# Side-chain swaps in a minibinder against bleomycin resistance protein

The starting design was a 64-residue helical minibinder that sat with its second and third helices against bleomycin resistance protein. Structures and outcomes alike were computed rather than measured, with each effect read from a comparison of predicted interfaces.

Target sequence: MELKKLAPNFAVQDIEKTVAFYRDVLGFKLEMAVPEDKSGVEQELTEKKKYIYAMMSRDGVEVMFQRTDSIGEDVPPLKGVPIGASVSFYIEVEDINALYQEIKPKAGVVKELETVWYGMQEFYVKDCNGYILGFAERK

Starting binder: GSEEEDEKVVEQLKELAKEIEAQDLPSNTAWSRFSEIMRVVKKAGPKAYEVLQEAFRRIMKKKQ

Modelled complex:
Amino acid sequence: MELKKLAPNFAVQDIEKTVAFYRDVLGFKLEMAVPEDKSGVEQELTEKKKYIYAMMSRDGVEVMFQRTDSIGEDVPPLKGVPIGASVSFYIEVEDINALYQEIKPKAGVVKELETVWYGMQEFYVKDCNGYILGFAERK
Amino acid sequence: GSEEEDEKVVEQLKELAKEIEAQDLPSNTAWSRFSEIMRVVKKAGPKAYEVLQEAFRRIMKKKQ
């Protein structure tokens, strides 16, 4: 038996706003979404429609989002838990300087790009929901 | 690719969809499985997409 993949499933209030942020600011692509009526799976969001789930990816890095009411039904201990977590995510990248220049004007940078004592360059941003994403490159 | 390759992909997806239906997965687990499949379906064409949609609708109806 082996672990195969880890993909976070973020509890969010607004799927449409979150998809727009990850697409336009962080460069992720939408892979699949489920509308709130569960009528099917969709490859793009339709205007004026509400969604309960989305899966997005960039360069093989996968993230999922589920609307709070829906995730609370699937995972009852998450009911009423505030959005945002006592965790941060750490994403290893290539060409972190280019990524930082791309993201900085578009997002809330909570830690500026710096070289840290253990030999990584890192910066951190806060997404539109308050989740913290760290990006890092080995030097 | 060819019509034969597309038909083979469609049959493989039908078998996978049956396996997902039989597992009686929680909603978000089933959706995660469908999102993994969607990447393959996007490249295989409209027949594969239709198979995925039908399977999804069947599973959601059972959970209603």

Binder helix 2 lay across the target's strands, placing W31 against target V34, K38, I52, Y53 and Q66. Further along, binder E36, R39 and K42 formed salt bridges with target K5, E62 and E31, respectively. Helix 3 followed the target loop from K38 to Q43, where binder L52, Q53 and F56 gathered around target V41. Each mutant was made from the best design so far and compared with it.

## 1. S35F

S35F was predicted to be harmful and was dropped. Binder S35, in helix 2, had rested against target M32 and M55. The mutant could not be placed reliably, so its contacts were unknown, but a phenyl ring may have been too bulky so near the target's strands.

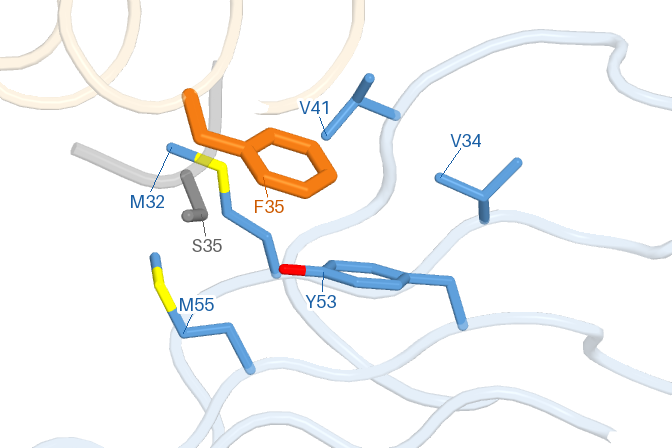
S35F near target M32 and M55, with the old side chain gray, the new one orange and target residues blue. Only one of the repeated predictions is pictured each time, with dashes for its possible hydrogen bonds; some don't hold up in repeat predictions, and the text doesn't count them.

## 2. Y49E/F56V

Y49E/F56V came out behind the start in the prediction. In helix 3, Y49 had hydrogen-bonded to the backbone of target V41 and leaned on Q43, while F56 had covered target V34, K38, G40 and V41. No dependable arrangement emerged for the mutant. Removing both rings plausibly left the target loop poorly covered, although the pair could not show which mattered.

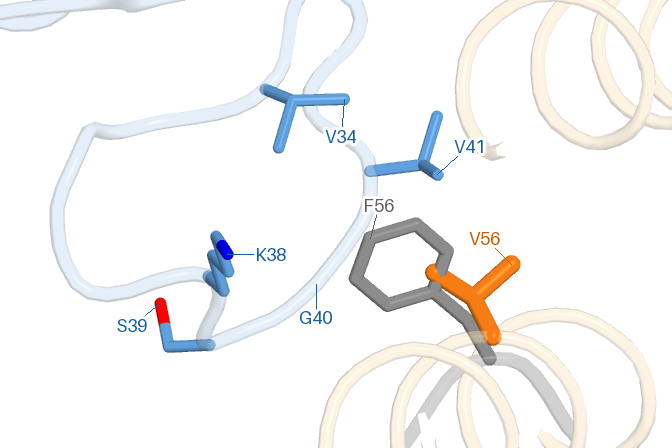
F56V beside target V34, K38, G40 and V41.

## 3. E36V

E36V was predicted to be neutral, so the start remained the best design so far. Valine gave up the salt bridge from helix 2 to target K5 and only grazed that lysine. Meanwhile, binder R39 gained a salt bridge to target E31, which may have offset the loss.

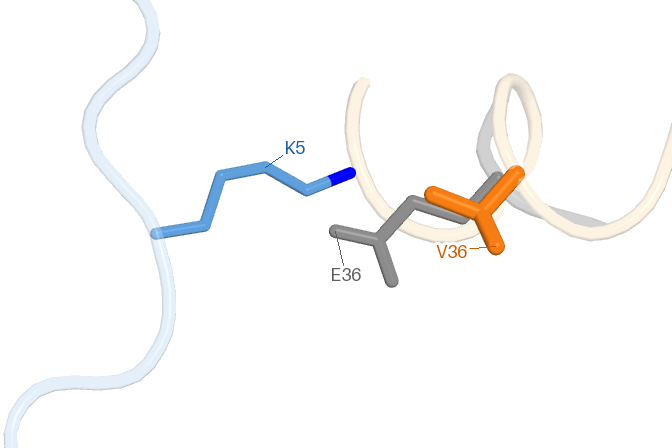
E36V next to target K5.

## 4. S32A/S35G

S32A/S35G was computed to be favorable and became the best design so far. Binder S32 had brushed target Y53 and M64, and alanine added an equally faint contact with M55. Glycine at 35 touched target M32 and M55 more lightly than serine had.

These contacts did not explain the gain, and neither swap was tested alone. One possibility is that this face of helix 2 fitted better without hydroxyl groups, which are costly to strip of water against methionines.

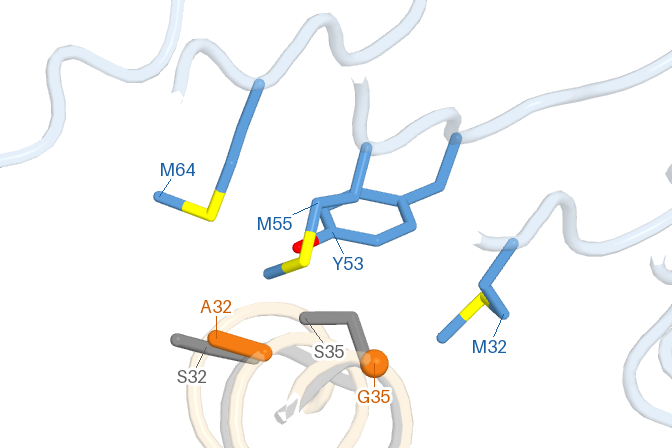
S32A and S35G facing target M32, Y53, M55 and M64.

## 5. Y49L

Y49L was predicted to be harmless, but brought no gain and was not kept at this step. Leucine lost the tyrosine's hydrogen bond to the backbone of target V41 and scarcely reached Q43. Those contacts from helix 3 therefore appeared dispensable in this background.

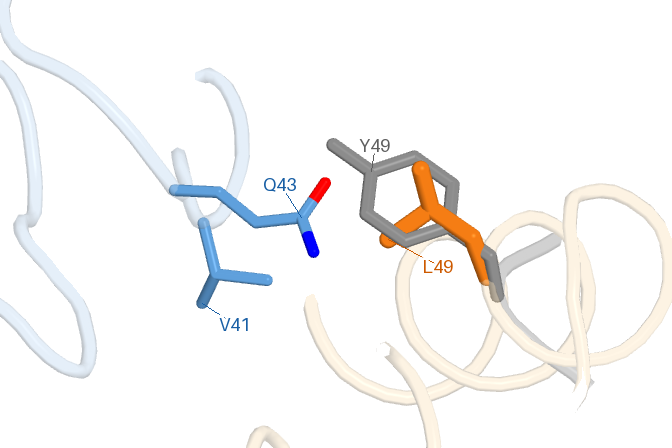
Y49L alongside target V41 and Q43.

## 6. R39K/Y49L

The predicted effect of R39K/Y49L was positive, and both swaps were carried forward. Like the arginine, binder K39 formed a salt bridge with target E62 while lying near the positive charge of target K5, but it packed against E31 instead of E62. Binder L49 again just skimmed target Q43.

Since Y49L alone had been neutral on the same background, the gain pointed to R39K. Lysine's smaller charged group may have fitted this cluster of mixed charges more easily.

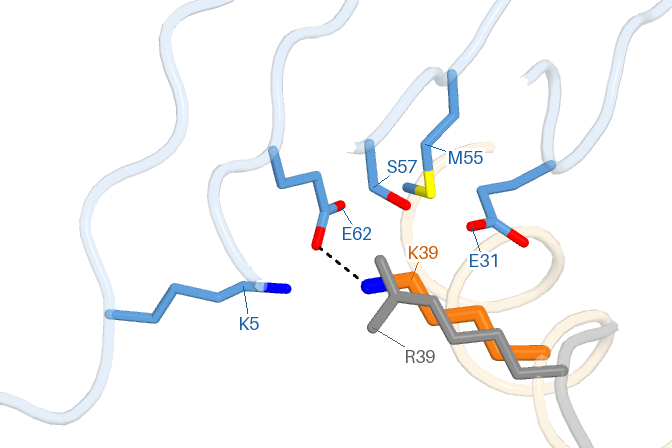
R39K among target K5, E31 and E62.

## 7. A30V

A30V came out ahead in the prediction and was kept. Neither residue at this helix 2 position made lasting contact with the target. New packing appeared elsewhere, however: binder P26 on target D74, binder W31 on target Q66, and binder F34 on target V41. The larger side chain may have adjusted the binder's internal packing and so presented its neighbors better.

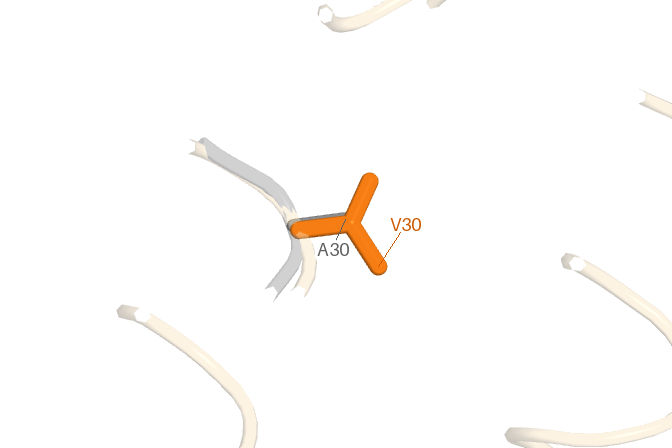
A30V, with no target residue near enough to be drawn.

## 8. M60Y

M60Y was computed to be unfavorable, and methionine stayed. Both side chains lay against target K38 from helix 3. Elsewhere, binder K42 gained packing and a hydrogen bond to the backbone at target E31, while binder N28 lost its hydrogen bond and packing with target Q66. The rigid ring may have shifted the binder at the expense of the start of helix 2.

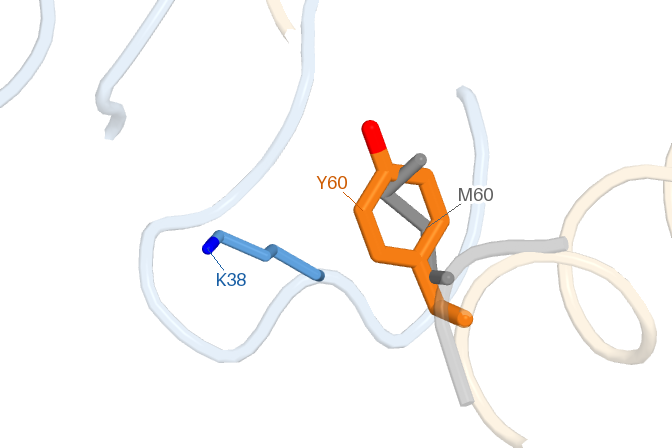
M60Y against target K38.

## 9. F56V/M60D

F56V/M60D was predicted to be strongly deleterious. Binder F56 had covered target V34, G40 and V41, and binder M60 had rested on target K38. The mutant had no trustworthy placement. Aspartate might seem a natural partner for lysine, but both swaps shortened the side chains and removed nonpolar surface, which probably weakened the modelled hold on the loop.

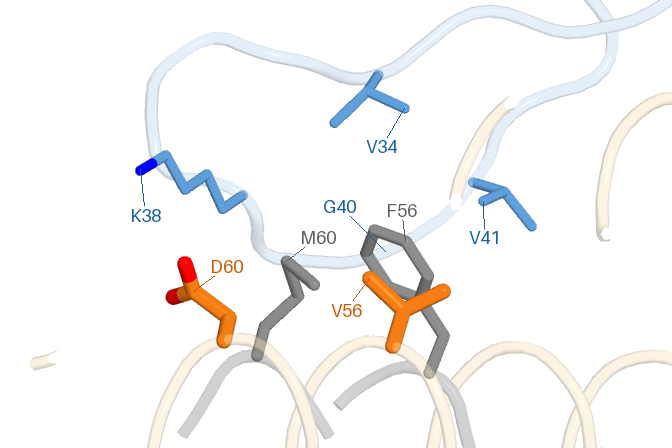
F56V and M60D with target V34, K38, G40 and V41.

## 10. N28H/Q53H

For N28H/Q53H, the predicted effect was negative. At the start of helix 2, H28 kept the asparagine's contacts with target D74 and added a hydrogen bond there, but no longer bonded to or packed on Q66. In helix 3, H53 preserved the hydrogen bond to the backbone of target V41 without the packing, and binder R57 lost its bond to the backbone of target S39. Histidine seemed an incomplete substitute for these amides, though the cost could not be assigned to either site.

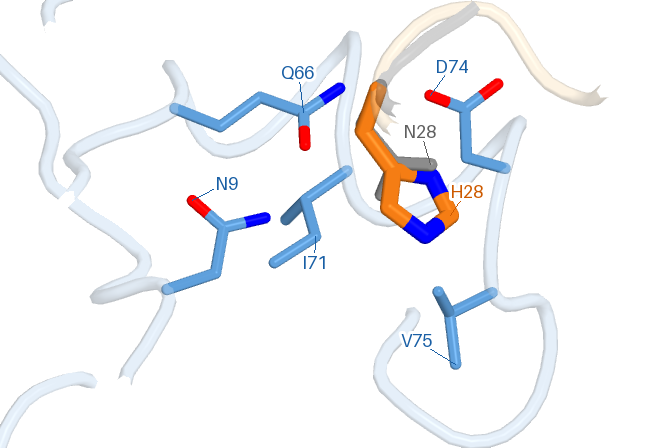
N28H near target Q66 and D74.

## 11. K39R/Q53T

K39R/Q53T fell far behind in the prediction. The restored arginine still paired with target E62, but T53 lost the glutamine's hydrogen bond and packing at target V41, apparently being too short. Binder L52 also left target V41, and binder P26 and S27 lost their contacts with target D74. Reversing the favorable lysine swap probably contributed, so threonine could not take all the blame.

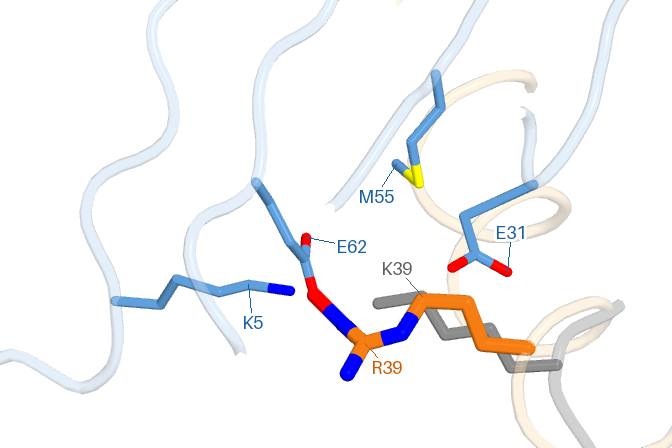
K39R amid target K5, E31, M55 and E62.

## 12. S27G

S27G was predicted to be deleterious. Serine and glycine made the same backbone hydrogen bond to target D74, so the contacts offered no explanation. Glycine's greater backbone freedom may have loosened the beginning of helix 2.

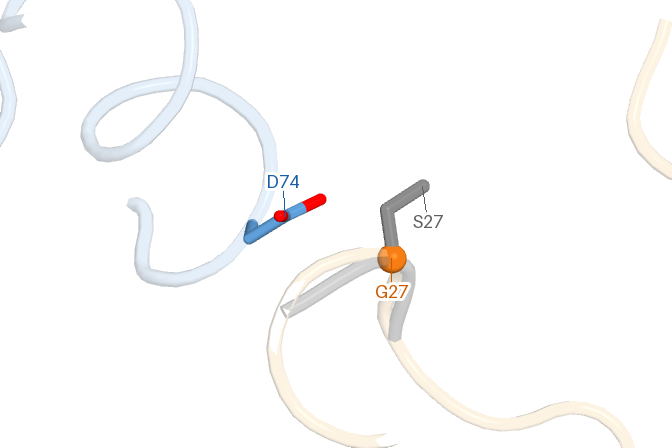
S27G beside target D74.

## 13. A32L/K42R

A32L/K42R was computed to be highly unfavorable. Leucine pressed on target M64, which alanine had only brushed. Binder R42 kept the salt bridge to target E31 and added hydrogen bonds to the backbone of L30 and E31, but left Q43 and approached the like charge of target K29.

Binder P26 and S27 also parted from target D74, and binder N28 lost its hydrogen bond to target Q66. Either larger side chain could have displaced helix 2, trading established contacts for new local ones.

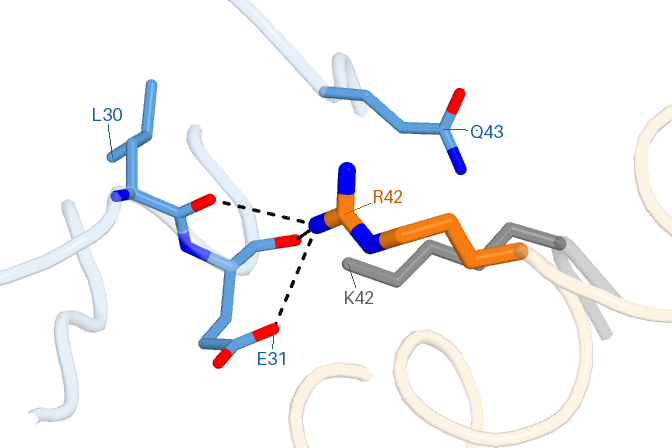
K42R with target L30, E31 and Q43.

## 14. F56I

F56I came out behind in the prediction. The ring had spanned target V34, G40 and V41, whereas isoleucine reached only V41. Binder L52 and Q53 also stopped packing on that valine, as did binder W31 on target Q66. New contacts from binder L49, M60 and Q64 to target Q43, G40 and D37, respectively, did not compensate. This lone swap suggested that the site needed phenylalanine's breadth as well as its nonpolar character.

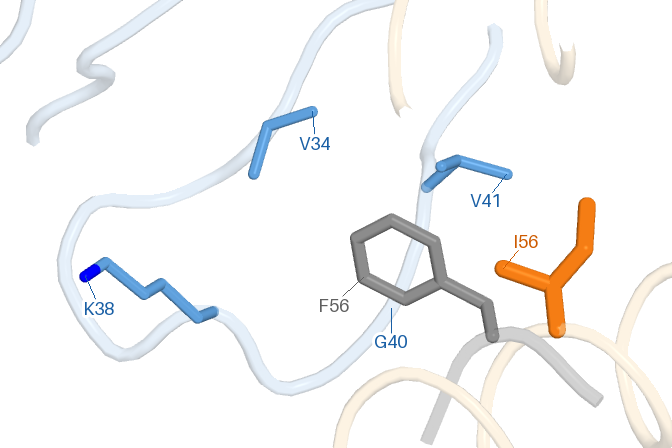
F56I facing target V34, K38, G40 and V41.

## 15. F56L/M60W

The predicted effect of F56L/M60W was strongly negative. The original pair had covered target V34 and the loop residues K38, G40 and V41, but the mutant's position was too uncertain to assign contacts. A smaller residue at 56 and a ring at 60 had each fared poorly before, so both swaps may have contributed.

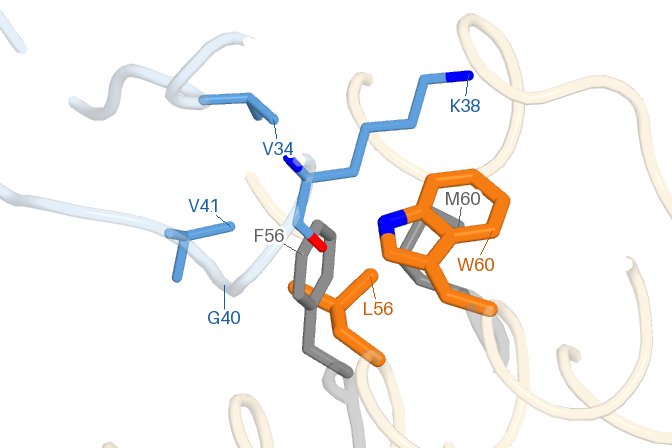
F56L and M60W near target V34, K38, G40 and V41.

## 16. L13V

L13V was predicted to be beneficial and joined the best design so far. This position sat in helix 1, with no persistent target contact before or after. The only interface change was that binder K42 stopped packing on target Q43, which did not account for the gain. An adjustment in how the binder's helices fitted together was one possible cause.

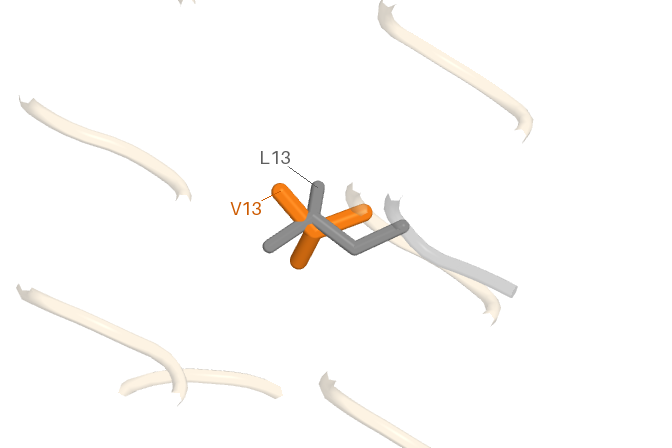
L13V, with no target residue within drawing range.

## 17. N28D/W31K

N28D/W31K was predicted to be very harmful. Binder N28 had hydrogen-bonded to target Q66 and D74, and binder W31 had nestled among target V34, K38, I52, Y53 and Q66. The mutant yielded no convincing bound structure. Aspartate could have been repelled by target D74, and lysine lacked the broad tryptophan ring, but the two effects were not separated.

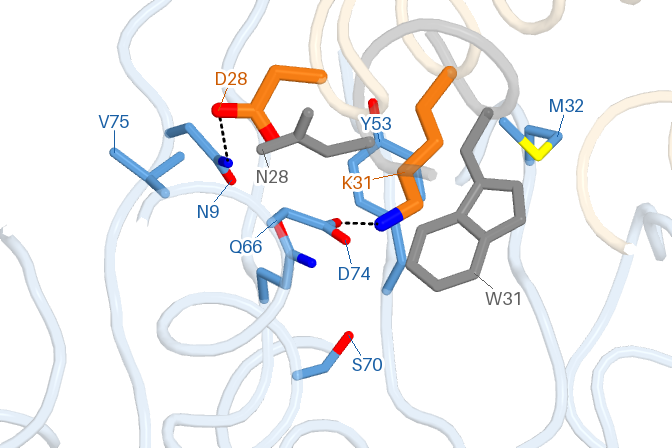
N28D and W31K with target residues including Y53, Q66 and D74.

## 18. S27F

S27F came out about level in the prediction, and serine was retained. Phenylalanine preserved the backbone hydrogen bond to target D74 and added packing on target K38, to no evident advantage. Together with S27G, this suggested that the position tolerated very different side chains better than having none.

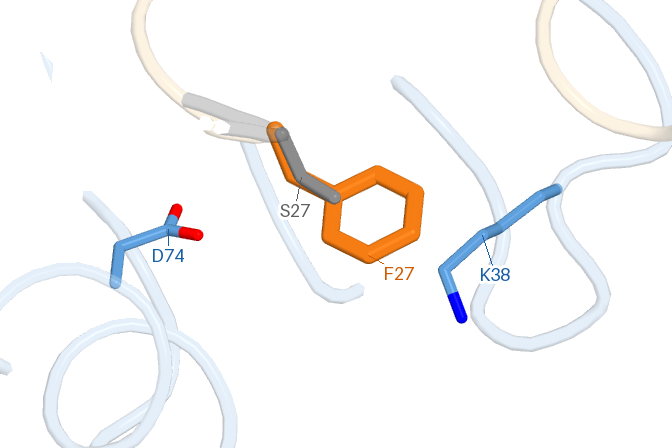
S27F alongside target K38 and D74.

## 19. E36Y/M38S

E36Y/M38S was computed to be unfavorable and was set aside. Tyrosine lay against target K5, M55 and E62, giving up the salt bridge to K5 but removing a like charge near E62. Serine kept the methionine's contact with target M32 but lost V41 and Q43. Binder K42 gained contacts with target L30 and E31, without rescuing the mutant.

Because E36V had been neutral earlier, the shortened side chain at 38 was the likelier cause, although neither swap was isolated.

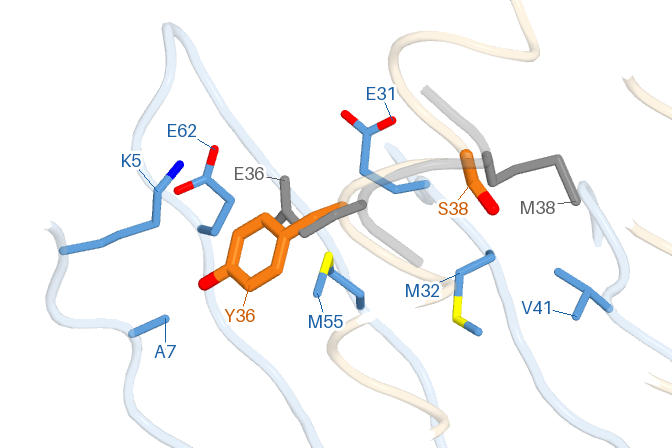
E36Y and M38S with target K5, M32, V41, M55 and E62.

## The best design and what the target wanted

The best design overall was mutant 16, carrying L13V/A30V/S32A/S35G/R39K/Y49L. It came out far ahead of the start in the prediction, with a confidently modelled interface.

Final binder: GSEEEDEKVVEQVKELAKEIEAQDLPSNTVWARFGEIMKVVKKAGPKALEVLQEAFRRIMKKKQ

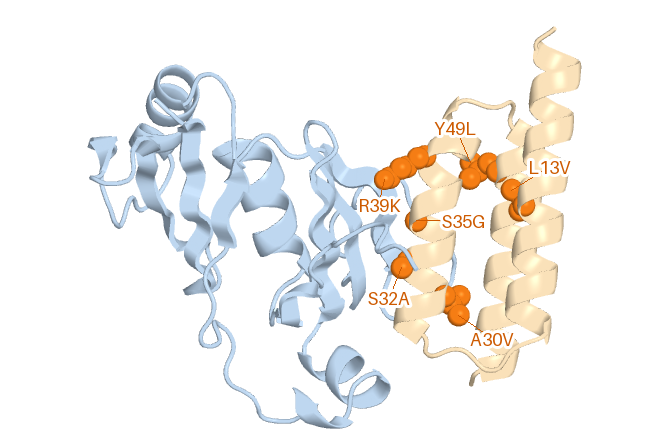
The whole final complex, with the target pale blue, the binder pale orange and side chains that differ from the start as orange spheres.

Along helix 2, the predictions favored keeping N28 as a neutral hydrogen-bonding partner for target Q66 and D74, the broad W31 ring by target V34 and Y53, and the long, nonpolar M38 reaching target M32 and V41. Evidence for these came from contacts and paired swaps. Alanine at 32 and glycine at 35 together suited the target's methionine-rich strands, while lysines at 39 and 42 met target E62 and E31.

Along helix 3, the predictions favored phenylalanine at 56 and flexible methionine at 60 over the target loop, with L52 against target V41, and Q53 and R57 long enough to hydrogen-bond to the loop's backbone. Valines at binder positions 13 and 30 were computed to help without steady target contact.

The predictions disfavored smaller aliphatic residues at 56, tyrosine at 60 and glycine at 27, along with mutants carrying bulk at 32 or 35 or new charges at 28 and 31. Added contacts brought no predicted advantage when the binder also gave up existing ones at target V41, Q66 or D74.